Biochemist: The target is bacterial peptide deformylase, with this sequence: MKILTYPNPILDKKAQNIKNPLDLEIQKLIPGMLATMRKNNGMGLAAPQIGKSIRLCVIEHQGETYVLINPKITSHSNIKLKNEEGCLSFPGKFIPVERFETVQVRYLDEKGKKCKIKAQNLLARAFQHEIDHLDGIVFINR

The starting minibinder has this sequence: SKKERSRLSRRTVRELRKVLGKFLRKLIRQARRGELPDPEIGRKEIRAFRKILRLLKQGASKEEIKEFLHKLAEEGGSQEKIQELFRIVRQ

Predicted starting complex, target first:
């Protein structure tokens, strides 16, 4: 799939909730997003980056794959860490960004199952980065 | 205050060498097995990580290593690996 680059206007839009995770359109999109992320050596990819303004993102970290439908950060640490981030929509750009050290995220997986995860460090950073995309927030504005 | 170049601590150099070694062993194994998702990018990563190891032996500054990581990012290197290396360099 083609990855849209900033300043494409879809990247500044708040994405819509997915009503039915098992919708055929959603189910077809998930494998395509995973393949696109991996081909481009990404750690995450949000649906707005491939032209779909819906609340779906994928993350791969240390061999674990996360498919997140309608994700929400429900709690976070007080401590923030400043570390460099990249983004497939900003080719070659790596800049320091402050993120919470830990976050708790609730989401639906690709089977529509309710999931809850407490993430820290790089994974927490990835969750925050991808969820920001769903809110129309790009990392250069953080 | 005035600073020329930021030196990497001996601990940071040791950690960078350890992590680069892990990345290289996995990449080389994947290359031998034909398991690289993109063989051209994978070979660029192997070359880049070997170059970083040489720069560390030569006493390269924090800024020189960061500059090289930016170049690897422009060439499509793994975002996860690059982000981890930036984290170690920054500490």
């Amino acid at each position: 799939m083609k990855i849209l680059t900033y300043p494409n206007p879809i990247l500044d839009k708040k994405a819509q909730n997915i009503k039915n995770p098992l919708d055929l359109e959603i189910q077809k999109l998930i494998p395509g997003m995973l393949a696109t992320m991996r081909k481009n050596n990404g750690m995450g990819l949000a649906a707005p980056q491939i032209g779909k303004s819906i609340r779906l993102c994928v993350i791969e970290h240390q061999g674990e794959t996360y498919v997140l439908i309608n994700p929400k950060i429900t709690s976070h640490s007080n401590i923030k860490l400043k570390n460099e981030e990249g983004c497939l929509s900003f080719p070659g750009k790596f800049i320091p960004v402050e993120r919470f050290e830990t976050v708790q995220v609730r989401y639906l997986d690709e089977k529509g199952k309710k999931c809850k995860i407490k993430a820290q460090n790089l994974l927490a950073r990835a969750f925050q980065h991808e969820i920001d995309h769903l809110d129309g927030i790009v990392f250069i504005n953080r | 205050s005035k600073k020329e170049r930021s030196r990497l601590s001996r601990r940071t150099v040791r950690e960078l060498r350890k992590v680069l070694g892990k990345f290289l062993r996995k990449l080389i194994r994947q290359a031998r097995r034909g398991e690289l998702p993109d063989p051209e990018i994978g070979r660029k990563e192997i070359r880049a990580f070997r170059k970083i190891l040489r720069l560390l032996k030569q006493g390269a500054s924090k800024e020189e290593i960061k500059e090289f990581l930016h170049k690897l990012a422009e060439e499509g290197g793994s975002q996860e690996k690059i982000q981890e290396l930036f984290r170690i360099v920054r500490q």

Structural biologist: All the structures and binding outcomes here are computed predictions, not measurements.

Biochemist: What is your best estimate: does R90D strengthen, weaken or preserve binding?

Structural biologist: It weakens it greatly, by this estimate. Binder Arg90, on helix 4, forms a salt bridge with target Glu84, and with aspartate the binder cannot be placed reliably. The starting design probably depends on that attraction, so it keeps its arginine.

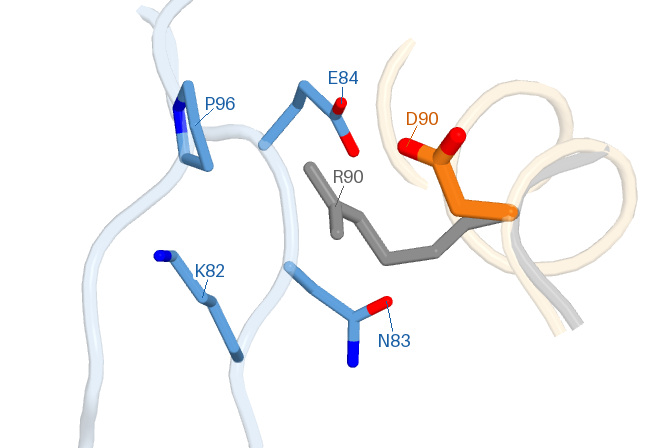
R90D overlaid on the starting pose, with the old side chain gray, the new one orange, and target Lys82, Asn83, Glu84 and Pro96 blue. Dashes in these pictures mark polar contacts in a single prediction; the text counts only contacts that most of the models share.

Biochemist: Does R87F compromise recognition of the target?

Structural biologist: No, predicted recognition improves greatly. Binder Arg87, on helix 4, rests against target Asn83, whereas phenylalanine lies against target Asn121 and Leu122. Covering the hydrophobic leucine with an aromatic ring plausibly explains the gain. This variant becomes the working design.

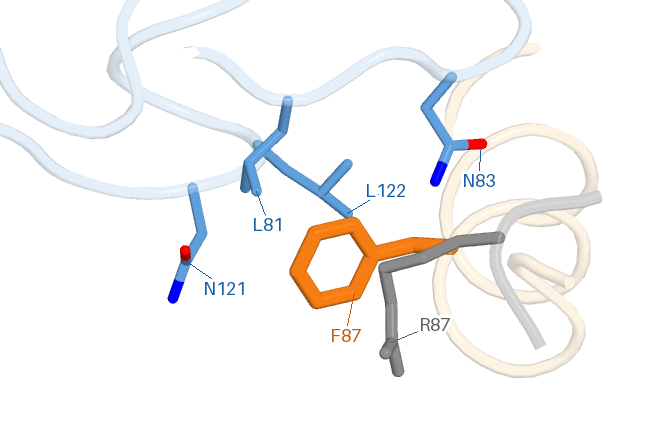
R87F with target Leu81, Asn83, Asn121 and Leu122.

Biochemist: With Phe87 in the binder, is R90D a gain or a loss?

Structural biologist: A large predicted gain. Here binder Arg90 only leans on target Asn83, with no salt bridge to lose. Aspartate hydrogen-bonds to that asparagine, though it sits near the like charge of target Glu84. Removing a long, now unpaired arginine may be what helps. The same mutation can thus have opposite effects in different backgrounds, and R90D joins the working design.

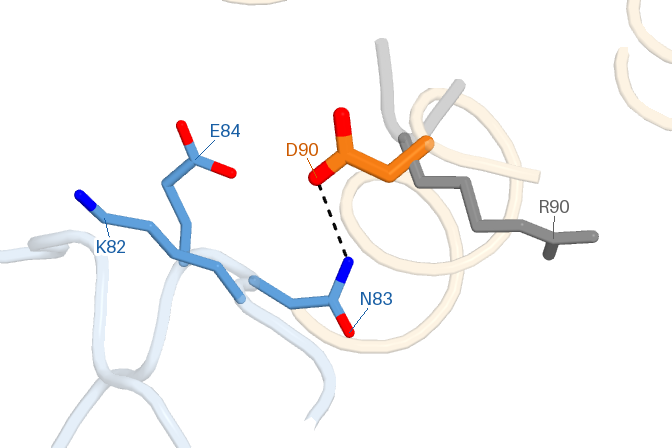
R90D with target Lys82, Asn83 and Glu84.

Biochemist: Does F87Y disrupt association with the target?

Structural biologist: No, modelled association is essentially unaffected. Binder Phe87 now touches target Leu81, Asn83 and Asn121. Tyrosine sits against target Asn121 and Leu122 and adds a hydrogen bond to Asn121, for no evident benefit. The working design keeps phenylalanine.

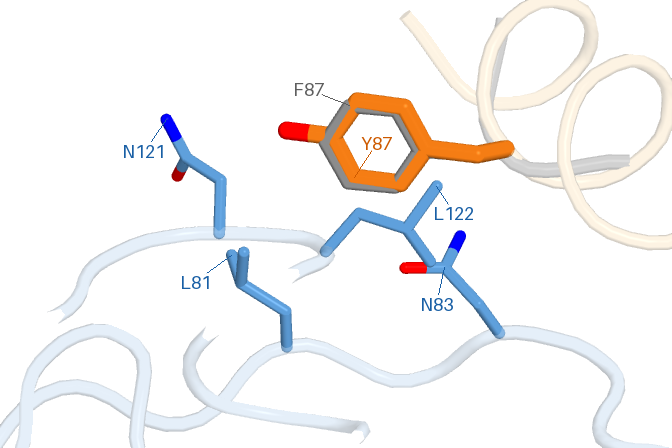
F87Y among target Leu81, Asn83, Asn121 and Leu122.

Biochemist: Could K66T cost the binder some of its grip?

Structural biologist: Yes, the predicted grip loosens. Binder Lys66, on helix 3, lies against target Glu84 and forms a salt bridge with it, while the short, neutral threonine makes no lasting contact. Binder Asp90 gains packing against target Asn83 and a hydrogen bond to the Glu84 backbone, and escapes the nearby like charge, but this apparently cannot replace the bridge. Lysine stays.

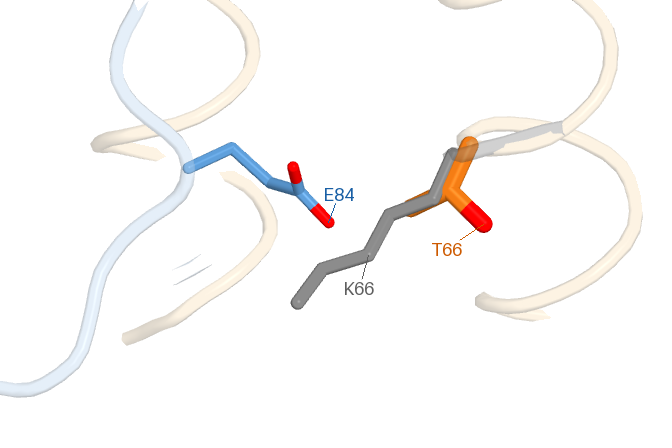
K66T with target Glu84.

Biochemist: Is Q83V predicted to strengthen or weaken binding?

Structural biologist: Neither; predicted binding stays about the same. Binder Gln83, on helix 4, hydrogen-bonds to the backbone of target Glu84 and Gly86 and touches target Glu85, Phe94 and Leu122. Valine retains only the Phe94 contact. Those hydrogen bonds may bring little net benefit, since polar groups must give up water to form them. Glutamine is retained.

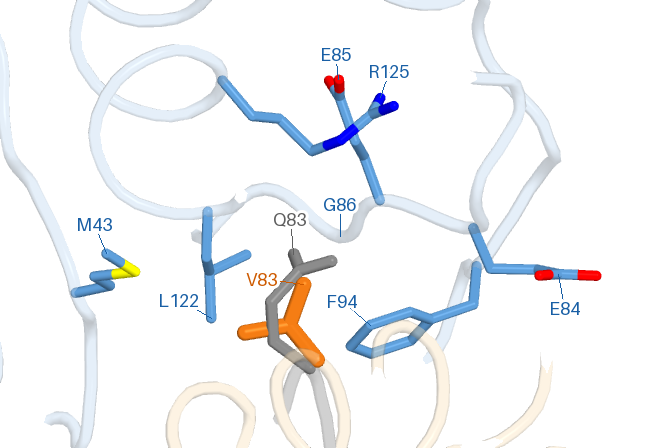
Q83V with target Glu84, Glu85, Gly86, Phe94 and Leu122.

Biochemist: By your estimate, does Q79R strengthen, weaken or preserve binding?

Structural biologist: It is expected to weaken it. Binder Gln79, on helix 4, hydrogen-bonds to the backbone of target Cys87 and rests on Leu88 and Phe94. Arginine touches all three and target Gly86, but lacks the hydrogen bond. Its length and charge may suit this partly hydrophobic patch poorly, and it is not adopted.

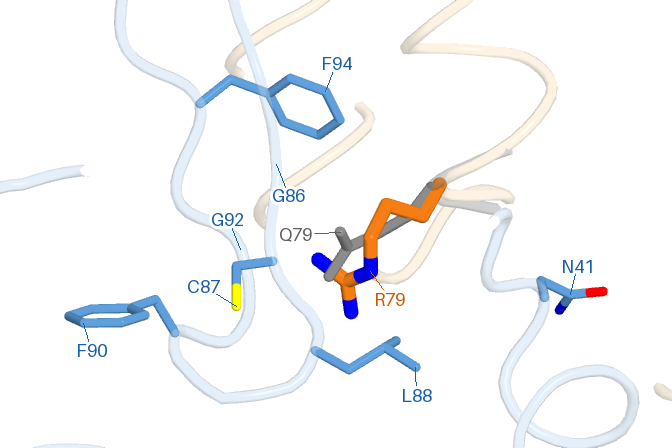
Q79R beside target Gly86, Cys87, Leu88 and Phe94.

Biochemist: Does S78E compromise recognition?

Structural biologist: Yes, predicted recognition suffers. Binder Ser78, in the loop before helix 4, touches target Asn41, and so does glutamate, so the contacts do not explain the loss. Serine often caps the start of a helix, which is one possible reason. It stays.

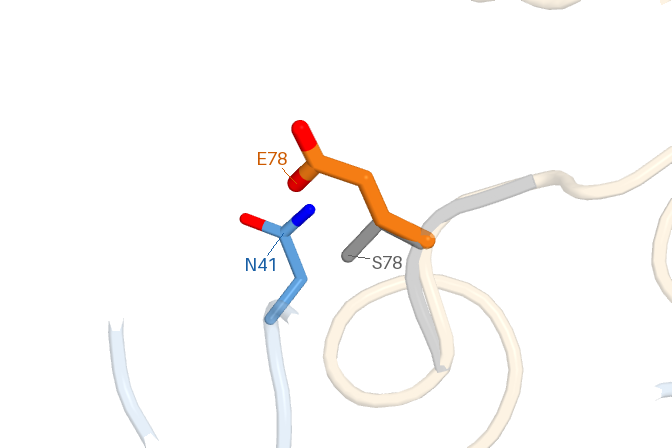
S78E beside target Asn41.

Biochemist: In your view, is L53A a gain or a loss for binding?

Structural biologist: A wash, as modelled. Binder position 53 is on helix 2, and neither leucine nor alanine steadily engages the target. Binder Gln79 picks up packing against target Cys87 without evident benefit. The working design is unchanged.

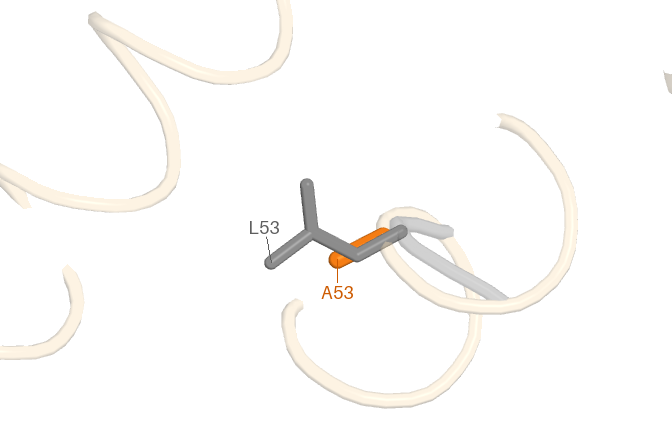
L53A, with no target residue near enough to be drawn.

Biochemist: Does A73H disrupt association?

Structural biologist: Yes, predicted association is severely disrupted. Binder Ala73, on helix 3, nestles against target Gly92 and Phe94. Histidine keeps both contacts and even hydrogen-bonds to the Gly92 backbone. However, binder Lys66 loses its packing against target Glu84, binder Gln79 leaves target Leu88, and binder Asp90 loses its hydrogen bond to target Asn83. The larger ring probably wedges the surfaces out of register. Alanine stays.

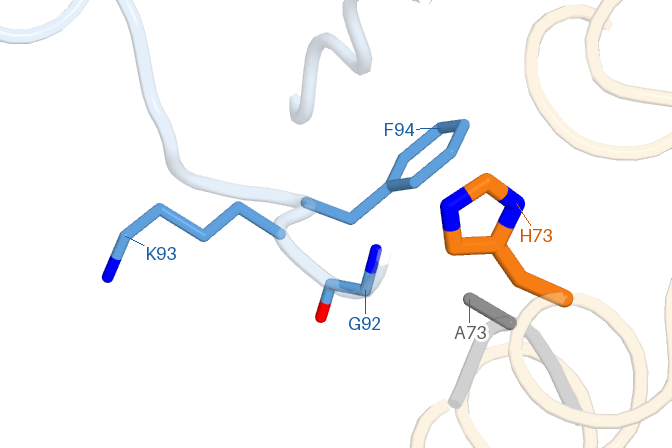
A73H with target Gly92, Lys93 and Phe94.

Biochemist: Could Q83R cost the binder some grip?

Structural biologist: Yes, the computed grip loosens sharply. Arginine still touches target Phe94 and Leu122 but loses glutamine's backbone hydrogen bonds and its contact with target Glu85, while binder Phe86 gains a backbone hydrogen bond to target Asn83. Valine gives up the same bonds harmlessly, so the likelier problem is arginine's bulk or its charge near target Arg125. Glutamine remains.

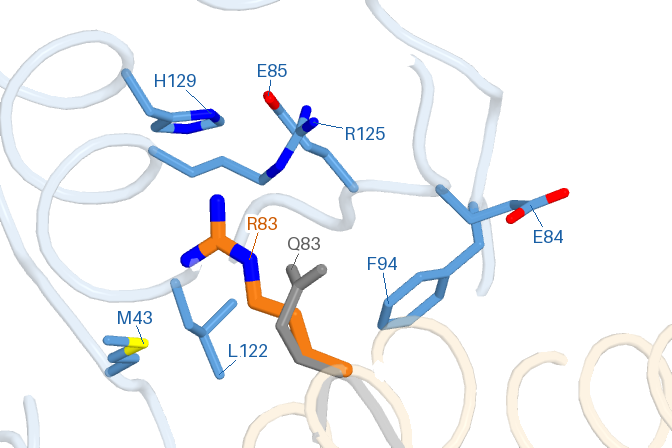
Q83R among target Glu84, Glu85, Phe94, Leu122 and Arg125.

Biochemist: Is D90G predicted to strengthen or weaken binding?

Structural biologist: Neither; predicted binding holds about level. Binder Asp90 hydrogen-bonds to target Asn83, which glycine only grazes, but glycine also removes the like charge near target Glu84. These effects may cancel, suggesting that the earlier gain here comes mostly from removing arginine. Aspartate stays.

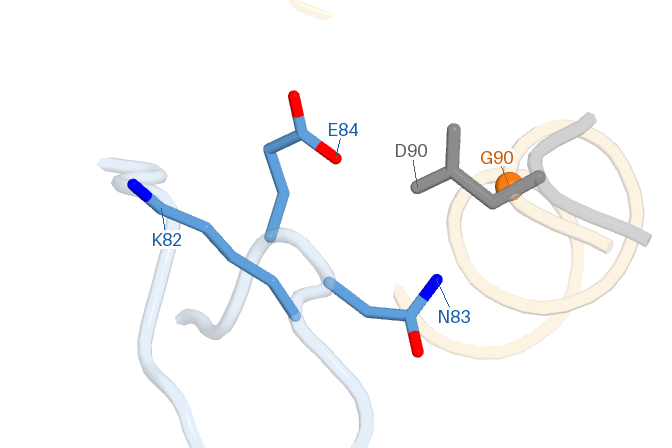
D90G with target Lys82, Asn83 and Glu84.

Biochemist: What is your estimate for D90N: stronger, weaker or preserved binding?

Structural biologist: Preserved, by this estimate. In place of aspartate's hydrogen bond to target Asn83, asparagine rests against that residue and hydrogen-bonds to target Glu84. Binder Gln79 also gains a contact with target Gly86. A neutral amide looks better matched to a nearby glutamate, yet no advantage emerges, and the working design keeps aspartate.

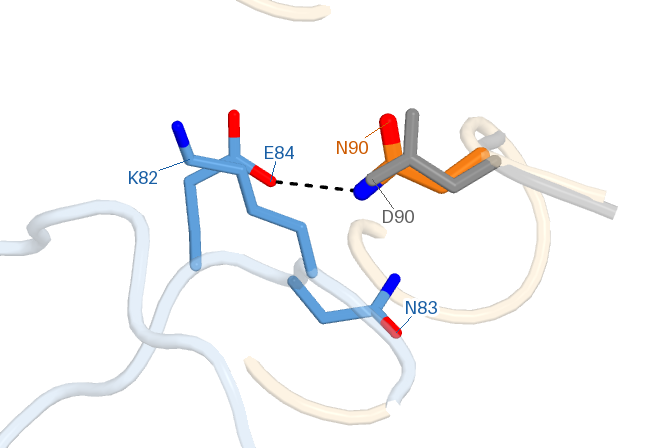
D90N beside target Lys82, Asn83 and Glu84.

Biochemist: Does E80R compromise recognition?

Structural biologist: No, recognition is predicted to improve. Binder position 80, on helix 4, makes the same backbone-to-backbone hydrogen bond with target Asn41 with either side chain, so its own contacts do not explain the gain. Binder Gln79 adds packing against target Cys87, and reversing the charge may suit nearby target Glu60, although no salt bridge is seen. E80R enters the working design.

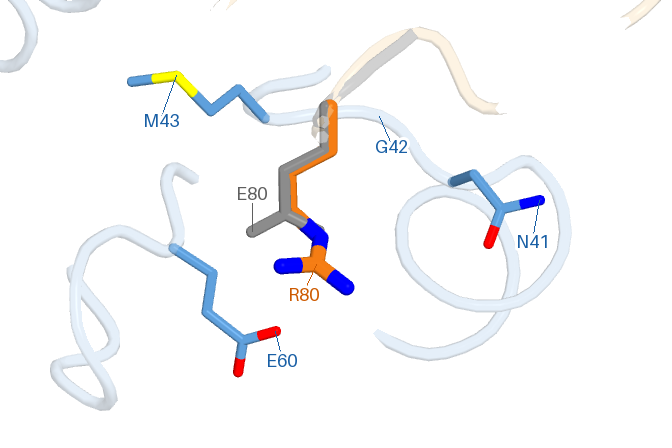
E80R with target Asn41, Gly42, Met43 and Glu60.

Biochemist: Does E74I disrupt association?

Structural biologist: No, computed association is about the same. Binder Glu74, on helix 3, only brushes target Gly92, as does isoleucine. A hydrophobic side chain seems to find little to cover here, so glutamate stays.

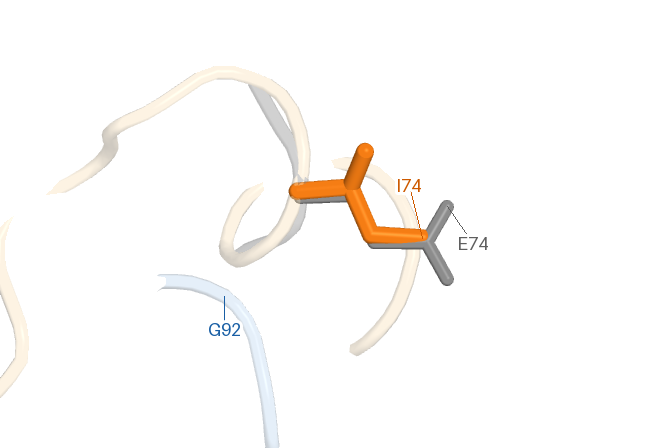
E74I near target Gly92.

Biochemist: Could E74K loosen the grip?

Structural biologist: No, the predicted grip stays much as before. Like glutamate, lysine merely skims target Gly92. With acidic, basic and hydrophobic residues faring alike, this binder position looks peripheral. The mutation is not carried forward.

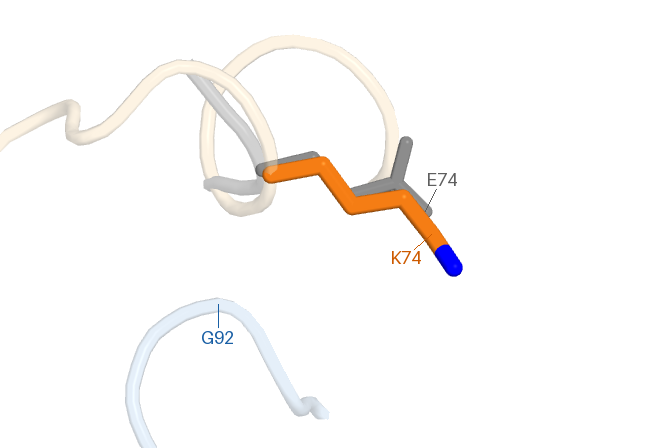
E74K near target Gly92.

Biochemist: Is F87I predicted to strengthen or weaken binding?

Structural biologist: Neither; predicted binding is similar. In the working design, binder Phe87 contacts target Asn83, Asn121 and Leu122, and isoleucine keeps Asn83 and Leu122. Together with the tyrosine variant, this suggests that hydrophobic bulk matters more than a particular ring. Phenylalanine stays.

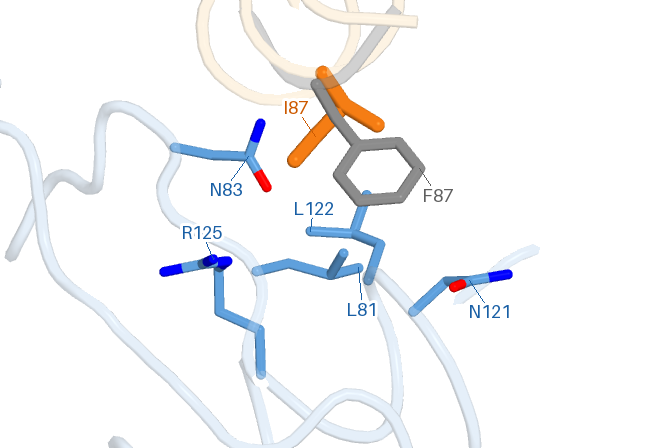
F87I among target Leu81, Asn83, Asn121, Leu122 and Arg125.

Biochemist: Would you estimate that Q79H strengthens, weakens or preserves binding?

Structural biologist: It is expected to preserve it. Histidine keeps binder Gln79's packing against target Cys87, Leu88 and Phe94, but loses the Gly86 contact and the hydrogen bond to the Cys87 backbone. That bond therefore looks dispensable, which points to size or charge as arginine's drawback here. Glutamine is retained.

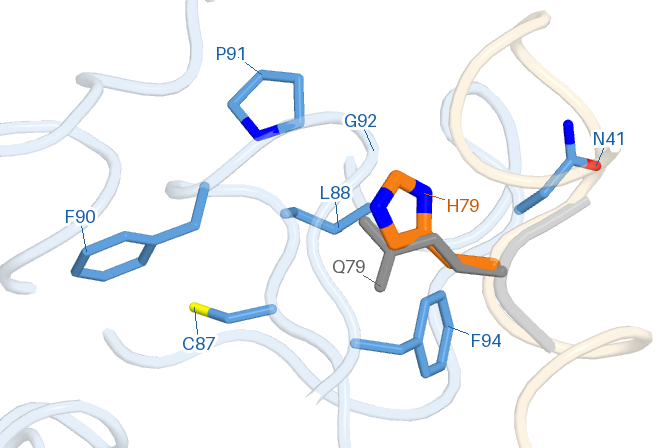
Q79H beside target Cys87, Leu88 and Phe94.

Biochemist: Which design comes out best overall?

Structural biologist: The one carrying E80R+R87F+R90D, which has a confidently modelled interface and is predicted to bind far better than the start. Its sequence is: SKKERSRLSRRTVRELRKVLGKFLRKLIRQARRGELPDPEIGRKEIRAFRKILRLLKQGASKEEIKEFLHKLAEEGGSQRKIQELFFIVDQ

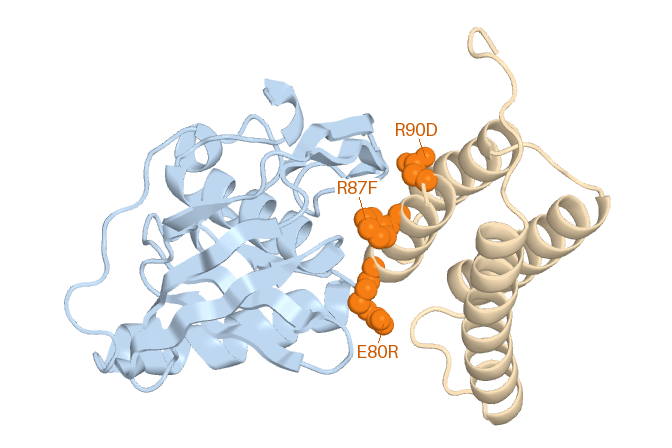
The whole final complex, with the target pale blue, the binder pale orange, and the side chains of E80R+R87F+R90D as orange spheres.

Biochemist: So what does this target want from a binder?

Structural biologist: The predictions favor helices 3 and 4 gathered around target Phe94, which is contacted by binder His70, Ala73, Gln79, Ile82, Gln83 and Phe86. Of these, positions 70, 82 and 86 are not varied, so their preferences are unknown. The models also favor a sizeable hydrophobic residue at binder position 87, near target Leu122, and a lysine at 66 to pair with target Glu84. Small residues do better at binder positions 73 and 78, and arginine beats glutamate at 80.

Once binder Phe87 is present, position 90 favors a short side chain or none: aspartate, asparagine or glycine. Binder position 79 accepts glutamine or histidine, 83 accepts glutamine or valine, and 53 and 74 are indifferent to the mutations tried.

The predictions argue against histidine at binder position 73, glutamate at 78, arginine at 79 or 83, and removing a basic residue while it forms a salt bridge with target Glu84.